Substitutions in a minibinder against a mycobacterial tail terminator

A phenylalanine, set in a loop just after a leucine and an arginine, was the one aromatic residue of this site on the Mycobacterium tail terminator.

The target sequence: MTIPILGTPSAYRLTRNYFLAECPARGWPTNFEQRVPDPLPSGRRFWTCELLNTVKPLRFTSSQLLQLRYYDPNGARAEQIAFDAWELWQVMPSFGLVQDVEHAGGPTSQKDPDYPDLERYVITAWVTVVNTNPVITP

The starting binder, a 69-residue minibinder: SKAKRRLLELTREVLFYVYVGDKRMAQYYLDRMIAVVADWERKGGDPLEVWKMKNVIRFDASLVSKLPN

Co-folded model of the target and the binder:
């Protein structure tokens, strides 16, 4: 008998999969990675998302702090999409192993100095996920 | 909210008993979650937060249902 190890799902991967499933119907870009793509995608609209910290309050669940970023050369569109993205993100618990998405910050305009011609909005949230074992799947 | 915190504590009990394969105890804690969320909703709990916890209950119920009797 092997001692079972509970797996901690990646809140980043869950968030990425959720947005990639939802973005096409909304006309939103589907470039969604941890780093700014090189070369920039056509239209220069894209997402990045980064795990900032993990707080694991109890065994069986974990809360992971994520920062979601949206880049767009158009400031008004960037703002509208960022606020809509938060509305979409907070209802992610309808999607698999996610129990909660709790607001921590944003949407806030926060320029990336490496891309002065792009607007960037940043949203931060705690995503609580179920720790899995072989019998618990998305 | 106090109800949400209690529900998040209760779901961890359900998950524990699912992990050890004890369907009776898992169902017991699931039933407690159902009662807590119903009371919270009746008392005017935030609809979005209640909805989130109902999703947690639905997920937990699916796990309990897979356990052998």

The binder's first helix lay against that phenylalanine, the target's Phe60, and its third helix ran past the target's Pro93 and Asp100. All structures were predicted, and every verdict on binding was computed from them, not measured. Each mutant was made from the incumbent, the best binder so far, and compared with it.

The outcome of isoleucine in place of Arg12, in the first helix, was a predicted loss of binding. Arginine had rested against the target's Leu58. The mutant could not be placed reliably on the target, so the cause stayed uncertain.

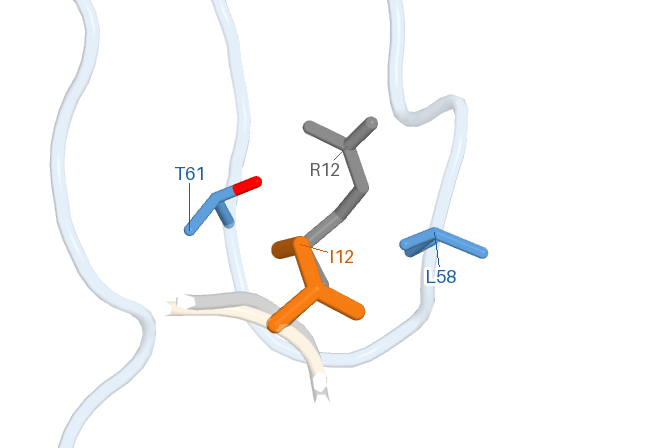
Isoleucine (orange) in place of Arg12 (gray), with the target's Leu58 and Thr61 (blue). Only one of the repeated predictions is pictured each time, with dashes for its possible hydrogen bonds; the text goes by what most predictions agree on, which may be fewer bonds.

With isoleucine in place of Trp51, in the third helix, the binder was predicted to grip far less tightly. Tryptophan had covered the target's Val91 and Ser94. No dependable complex emerged, but the smaller side chain probably could not replace that broad ring.

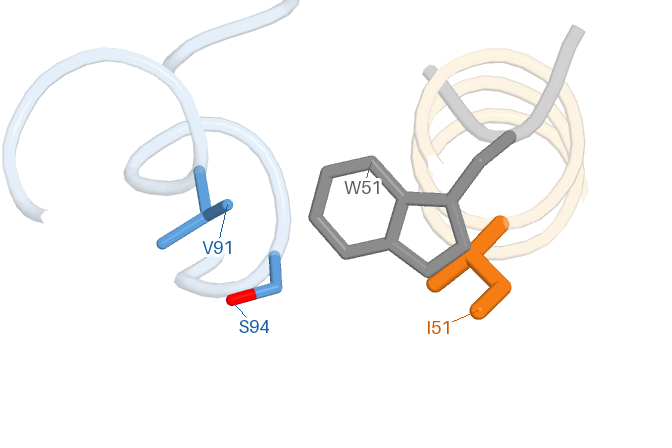
Isoleucine in place of Trp51, with the target's Val91 and Ser94.

Phenylalanine in place of Arg12, with asparagine in place of Lys52: a far worse binder, by prediction. Lys52, in the third helix, had lain against the target's Pro93, formed a salt bridge with Asp100 and hydrogen-bonded to the Val101 backbone. Asparagine is shorter and uncharged, but with two substitutions and an uncertain pose, neither could be blamed alone.

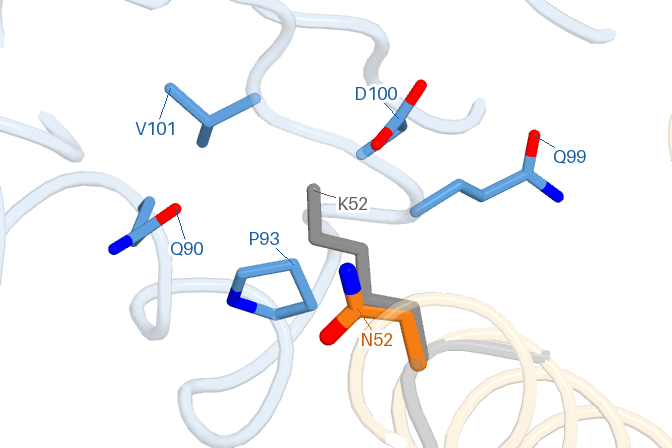
Asparagine in place of Lys52, overlaid on the earlier pose, with the target's Pro93, Asp100 and Val101.

The outcome of serine in place of Thr11 and histidine in place of Phe16, both in the first helix, was a predicted gain in binding. Serine kept threonine's hydrogen bond to the target's Gln99, and histidine still lay against Phe60. The binder's Leu8 now reached Gln99, perhaps because the smaller side chains let the helix settle. The pair became the incumbent, with the credit undivided.

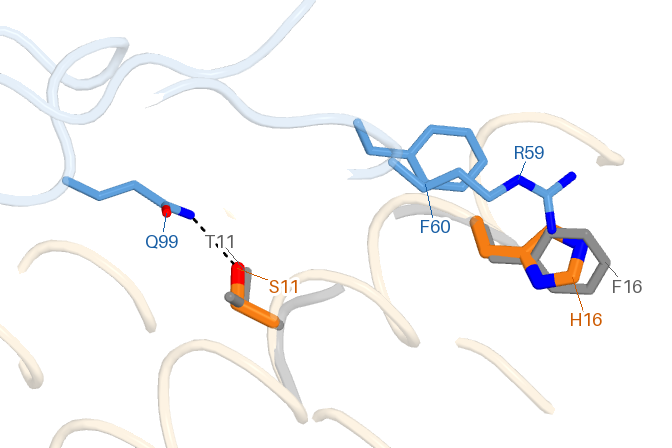
Serine in place of Thr11 and histidine in place of Phe16, with the target's Arg59, Phe60 and Gln99.

With threonine in place of Arg12 and methionine in place of Leu63, in the third helix, the modelled grip was weaker. In the incumbent, arginine had spanned the target's Leu58, Arg59 and Thr61, whereas threonine reached only Leu58. Methionine lost leucine's contact with the target's Ile136, and the binder's Phe59 left Gly96. Either substitution might have been responsible.

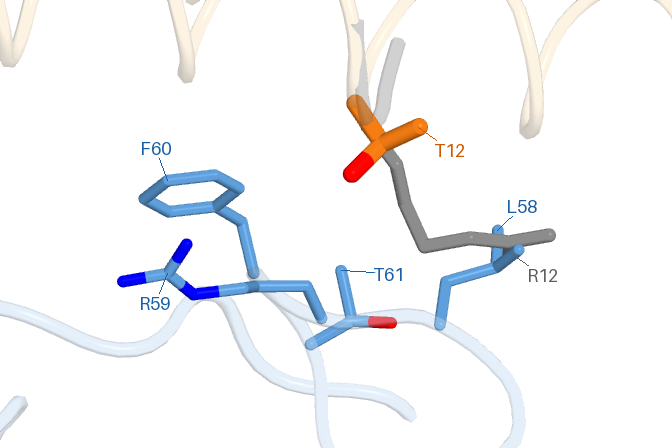
Threonine in place of Arg12, with the target's Leu58, Arg59, Phe60 and Thr61.

Aspartate in place of Glu49, in the third helix: no real change in predicted binding. Both acids sat near the target's Asp100, so the like charges remained. The binder's Lys52 gained a hydrogen bond to the target's Gln90 backbone, to no clear benefit, and the incumbent stayed.

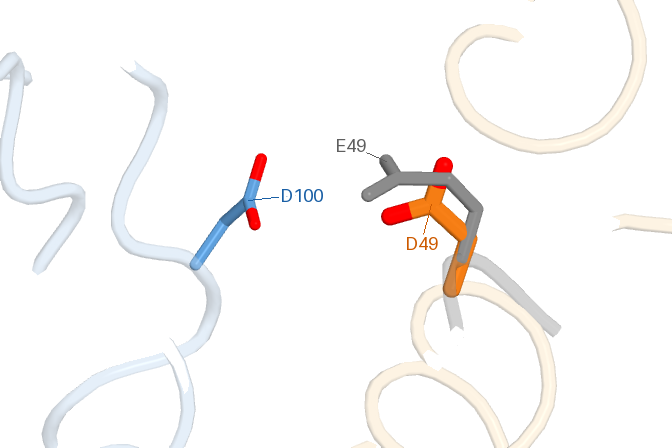
Aspartate in place of Glu49, with the target's Asp100.

The outcome of aspartate in place of Arg12 was a predicted gain in binding. Where arginine had merely leaned on the target's loop, aspartate touched Leu58 and Phe60 and hydrogen-bonded to the backbone of Arg59 and Phe60. A short carboxylate can accept bonds from backbone amides, which probably explained the gain; removing a positive charge beside the target's Arg59 may also have helped. This mutant became the incumbent.

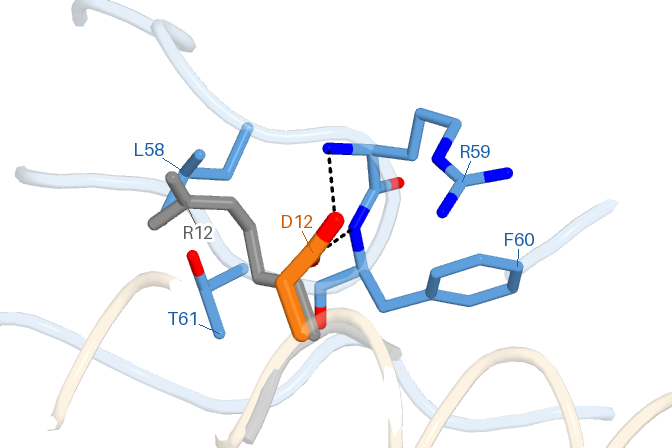
Aspartate in place of Arg12, with the target's Leu58, Arg59, Phe60 and Thr61.

With glutamine in place of Met53, in the third helix, the binder was expected to grip less tightly. Methionine had only grazed the target's Gln99, and glutamine made no lasting contact. The binder's Val18 gained the target's Val135 while its Leu8 lost Gln99, suggesting a shift in seating.

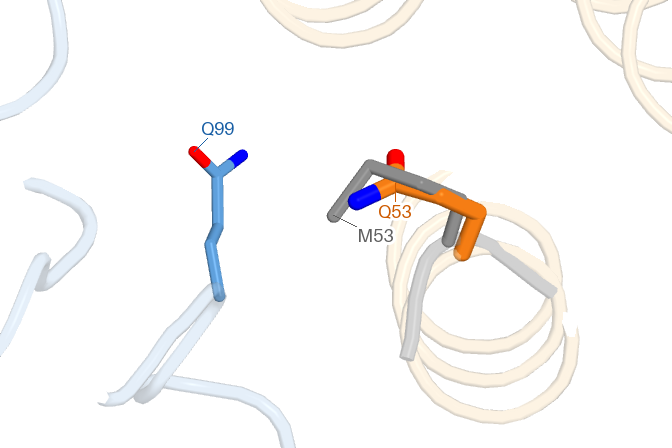
Glutamine in place of Met53, with the target's Gln99.

Lysine in place of Ser11, with phenylalanine in place of Leu48 in the third helix: a far worse binder in the prediction. Lysine touched the target's Gln99 without serine's hydrogen bond. Phenylalanine added Val91 to leucine's contact with Gln90, but the binder's Lys52 lost its bond to Val101 and its Phe59 left Val130. The added bulk, at either position, may have displaced the helices.

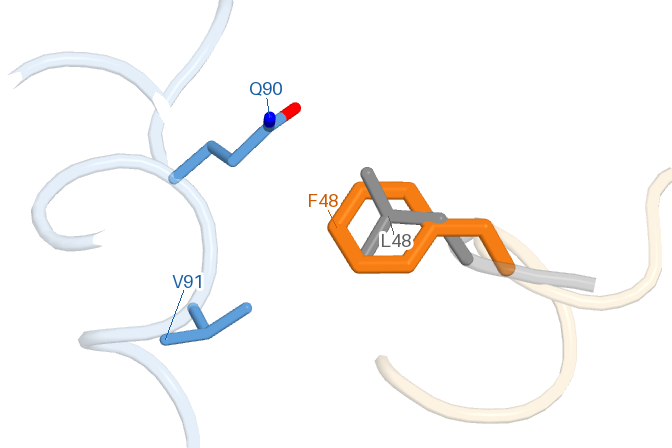
Phenylalanine in place of Leu48, with the target's Gln90 and Val91.

The outcome of glutamate in place of Leu15, in the first helix, was a large predicted loss. Leucine had nestled against the target's Phe60 and Val130, and the mutant had no trustworthy pose. Burying a charge against those nonpolar residues was probably too costly.

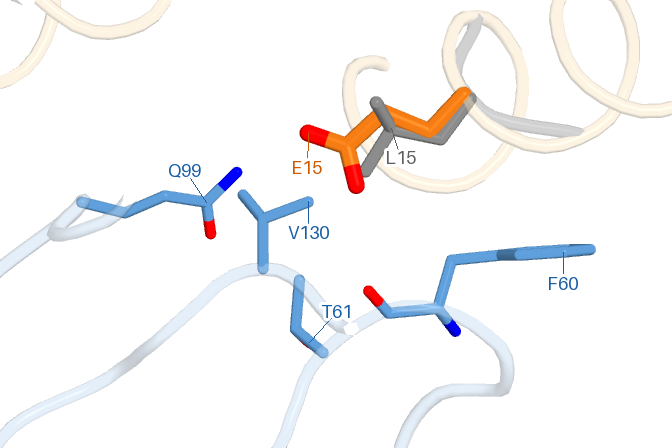
Glutamate in place of Leu15, overlaid on the earlier pose, with the target's Phe60 and Val130.

With arginine in place of Glu9 and phenylalanine in place of His16, both in the first helix, the predicted grip was about as tight. Arginine, like glutamate, only brushed the target's Leu58. Both rings lay against Arg59 and Phe60, although the binder's Asp12 stopped packing against Phe60. This hinted that histidine had mattered little in the earlier gain, and the incumbent stayed.

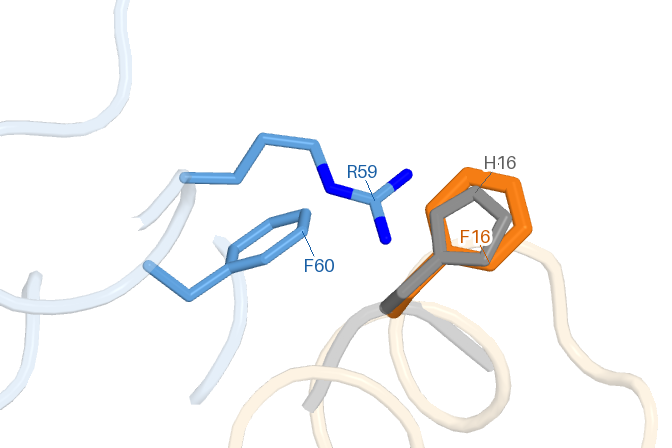
Phenylalanine in place of His16, with the target's Arg59 and Phe60.

Glutamine in place of Ser11: a far worse binder, as computed. The hydrogen bond to the target's Gln99 survived, but the binder's Leu8 lost Gln99 and its Asp12 no longer packed against Phe60. The longer side chain probably propped the helix away, so size seemed to matter here as well as bonding.

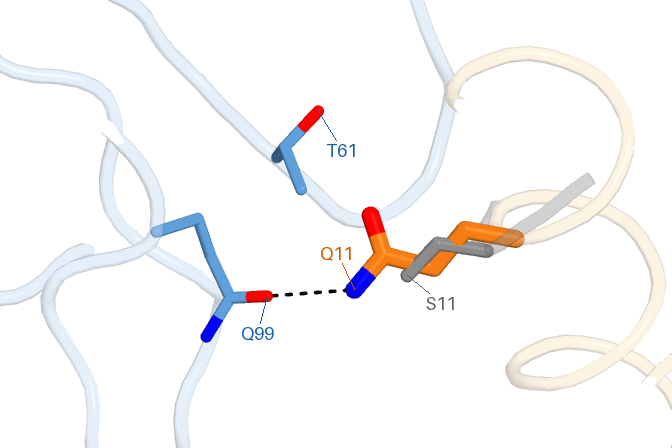
Glutamine in place of Ser11, with the target's Thr61 and Gln99.

The outcome of aspartate in place of Leu8, in the first helix, was a predicted loss of binding. Leucine had rested on the target's Gln99, whereas aspartate just skimmed Leu58. The binder's Ser11 lost its hydrogen bond and its Asp12 its packing against Phe60, suggesting that leucine had steadied this stretch.

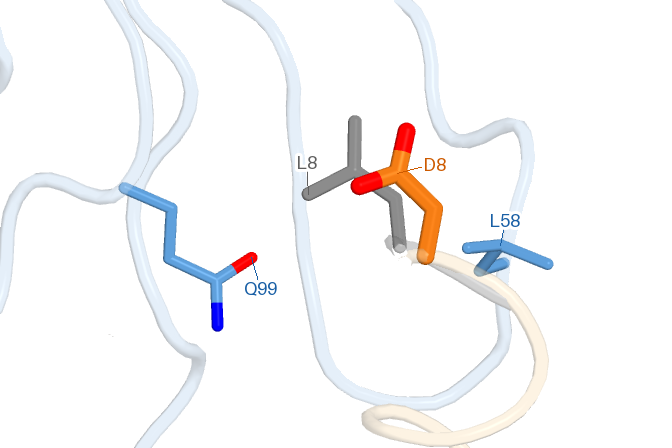
Aspartate in place of Leu8, with the target's Leu58 and Gln99.

With leucine in place of Lys52, the modelled grip was far weaker. Leucine touched only the target's Val91, giving up Pro93, the Asp100 salt bridge and the Val101 hydrogen bond. The binder's Leu63 gained Ile136, but its Phe59 lost Val130. The site apparently needed lysine's charged tip.

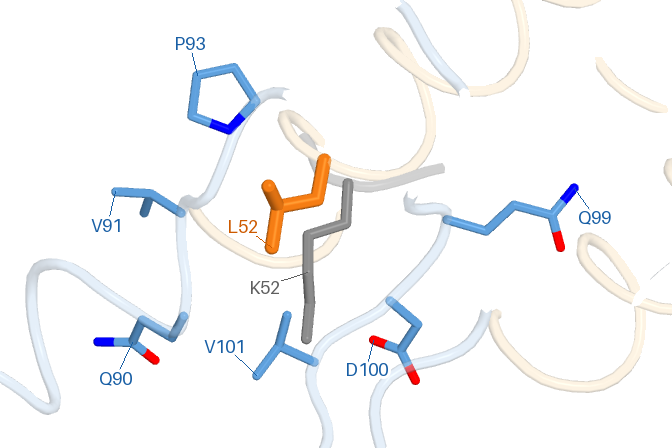
Leucine in place of Lys52, with the target's Val91, Pro93, Asp100 and Val101.

Histidine in place of Glu49, with serine in place of Lys52: a far worse predicted binder. Histidine removed the like charge near the target's Asp100 but made no stable contact. Serine kept Pro93 and lost both of lysine's polar bonds, which probably outweighed any relief from repulsion.

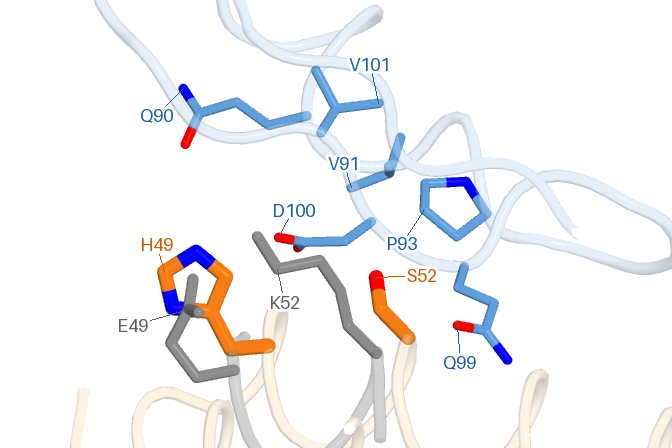
Histidine in place of Glu49 and serine in place of Lys52, with the target's Pro93, Asp100 and Val101.

The outcome of tyrosine in place of Asp12 and lysine in place of Tyr19, in the first helix, was a large predicted loss. Aspartate had bonded to the target's loop backbone, and Tyr19 had covered the target's Leu6 and Phe60. The complex could not be modelled with confidence, and losing either the carboxylate or the ring might have sufficed.

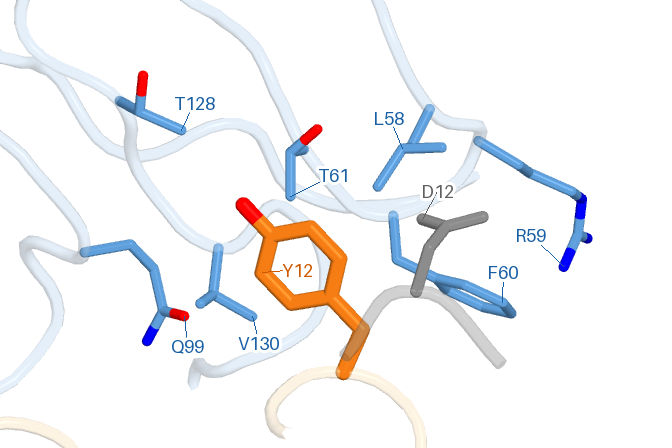
Tyrosine in place of Asp12, with the target's Leu58, Arg59, Phe60 and Thr61.

With methionine in place of Glu49 and serine in place of Val56, in the third helix, the expected grip was far weaker. Methionine removed the charge near the target's Asp100 without finding a partner, and serine scarcely reached Gln99, where valine had packed. The binder's Lys4 gained a salt bridge to Glu102, but its Leu8 and Asp12 lost packing against Gln99 and Phe60, respectively. Thinner cover around Gln99 was a plausible cause, though it was not isolated.

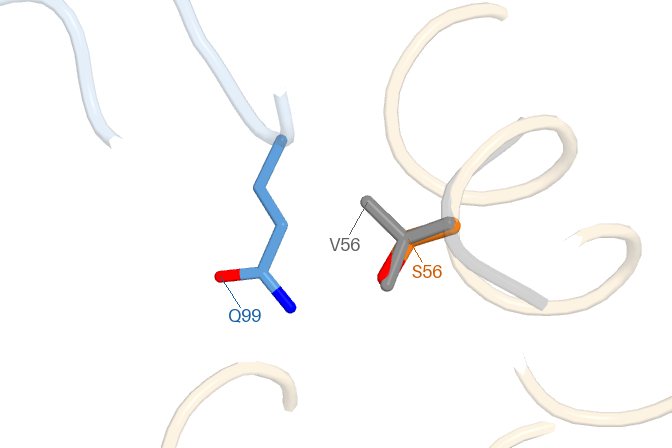
Serine in place of Val56, with the target's Gln99.

Tryptophan in place of Lys52: a far worse binder, by prediction. The ring spread over the target's Gln90, Pro93, Gln99, Asp100 and Val101, yet made neither lysine's salt bridge nor its hydrogen bond. Broader contact apparently could not replace those bonds.

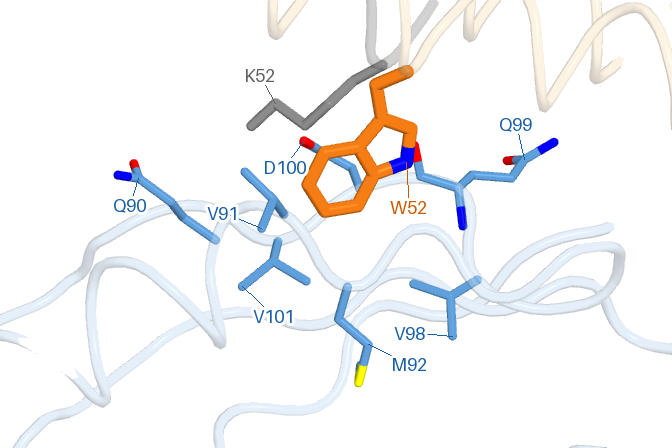
Tryptophan in place of Lys52, with the target's Gln90, Gln99, Asp100 and Val101.

The outcome of tryptophan in place of both Leu15 and the third helix's Arg58 was a predicted loss of binding. Trp15 kept leucine's contacts with the target's Phe60 and Val130 and added Ile136, while neither side chain at binder position 58 engaged the target steadily. The binder's Asp12 lost packing against Phe60 and its Phe59 left Val130, perhaps through crowding by Trp15.

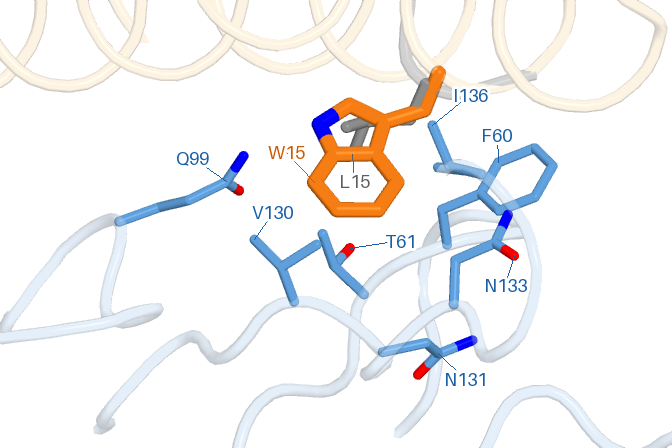
Tryptophan in place of Leu15, with the target's Phe60, Val130 and Ile136.

The best design overall carried serine in place of Thr11, aspartate in place of Arg12 and histidine in place of Phe16. It was predicted to bind far better than the starting binder, with a confidently modelled interface.

Its sequence: SKAKRRLLELSDEVLHYVYVGDKRMAQYYLDRMIAVVADWERKGGDPLEVWKMKNVIRFDASLVSKLPN

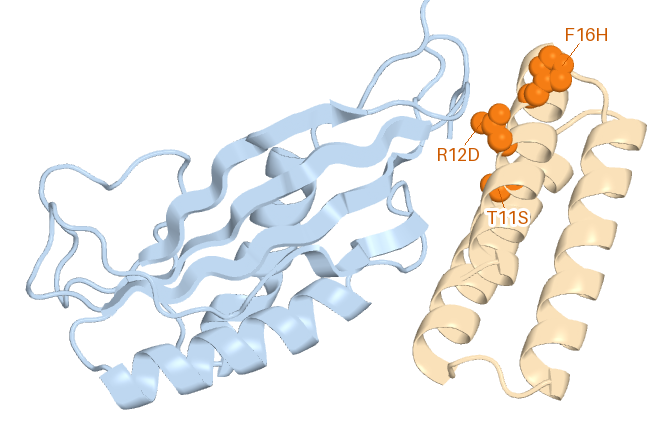
The final complex, with the target pale blue, the binder pale orange and the side chains that differ from the start as orange spheres.

Around the target's Phe60, the predictions favored aspartate at binder position 12 to bond with the loop backbone, and a moderately sized nonpolar residue, leucine, at 15. Either ring seemed acceptable at 16. Beside the target's Gln99, they favored a small hydrogen-bonding residue at 11, with Leu8, Met53 and probably Val56 around it. In the third helix they favored the broad Trp51 against the target's Val91, and Lys52 for its bonds to Asp100 and the Val101 backbone. The binder's Lys4, Tyr19, Leu48 and Phe59 also made contacts but were never changed alone.

The predictions argued against long side chains at binder position 11, acids at 8 or 15, and giving up lysine at 52 for any replacement tried. Extra bulk did not pay when it came with the loss of well-placed polar bonds or neighboring contacts.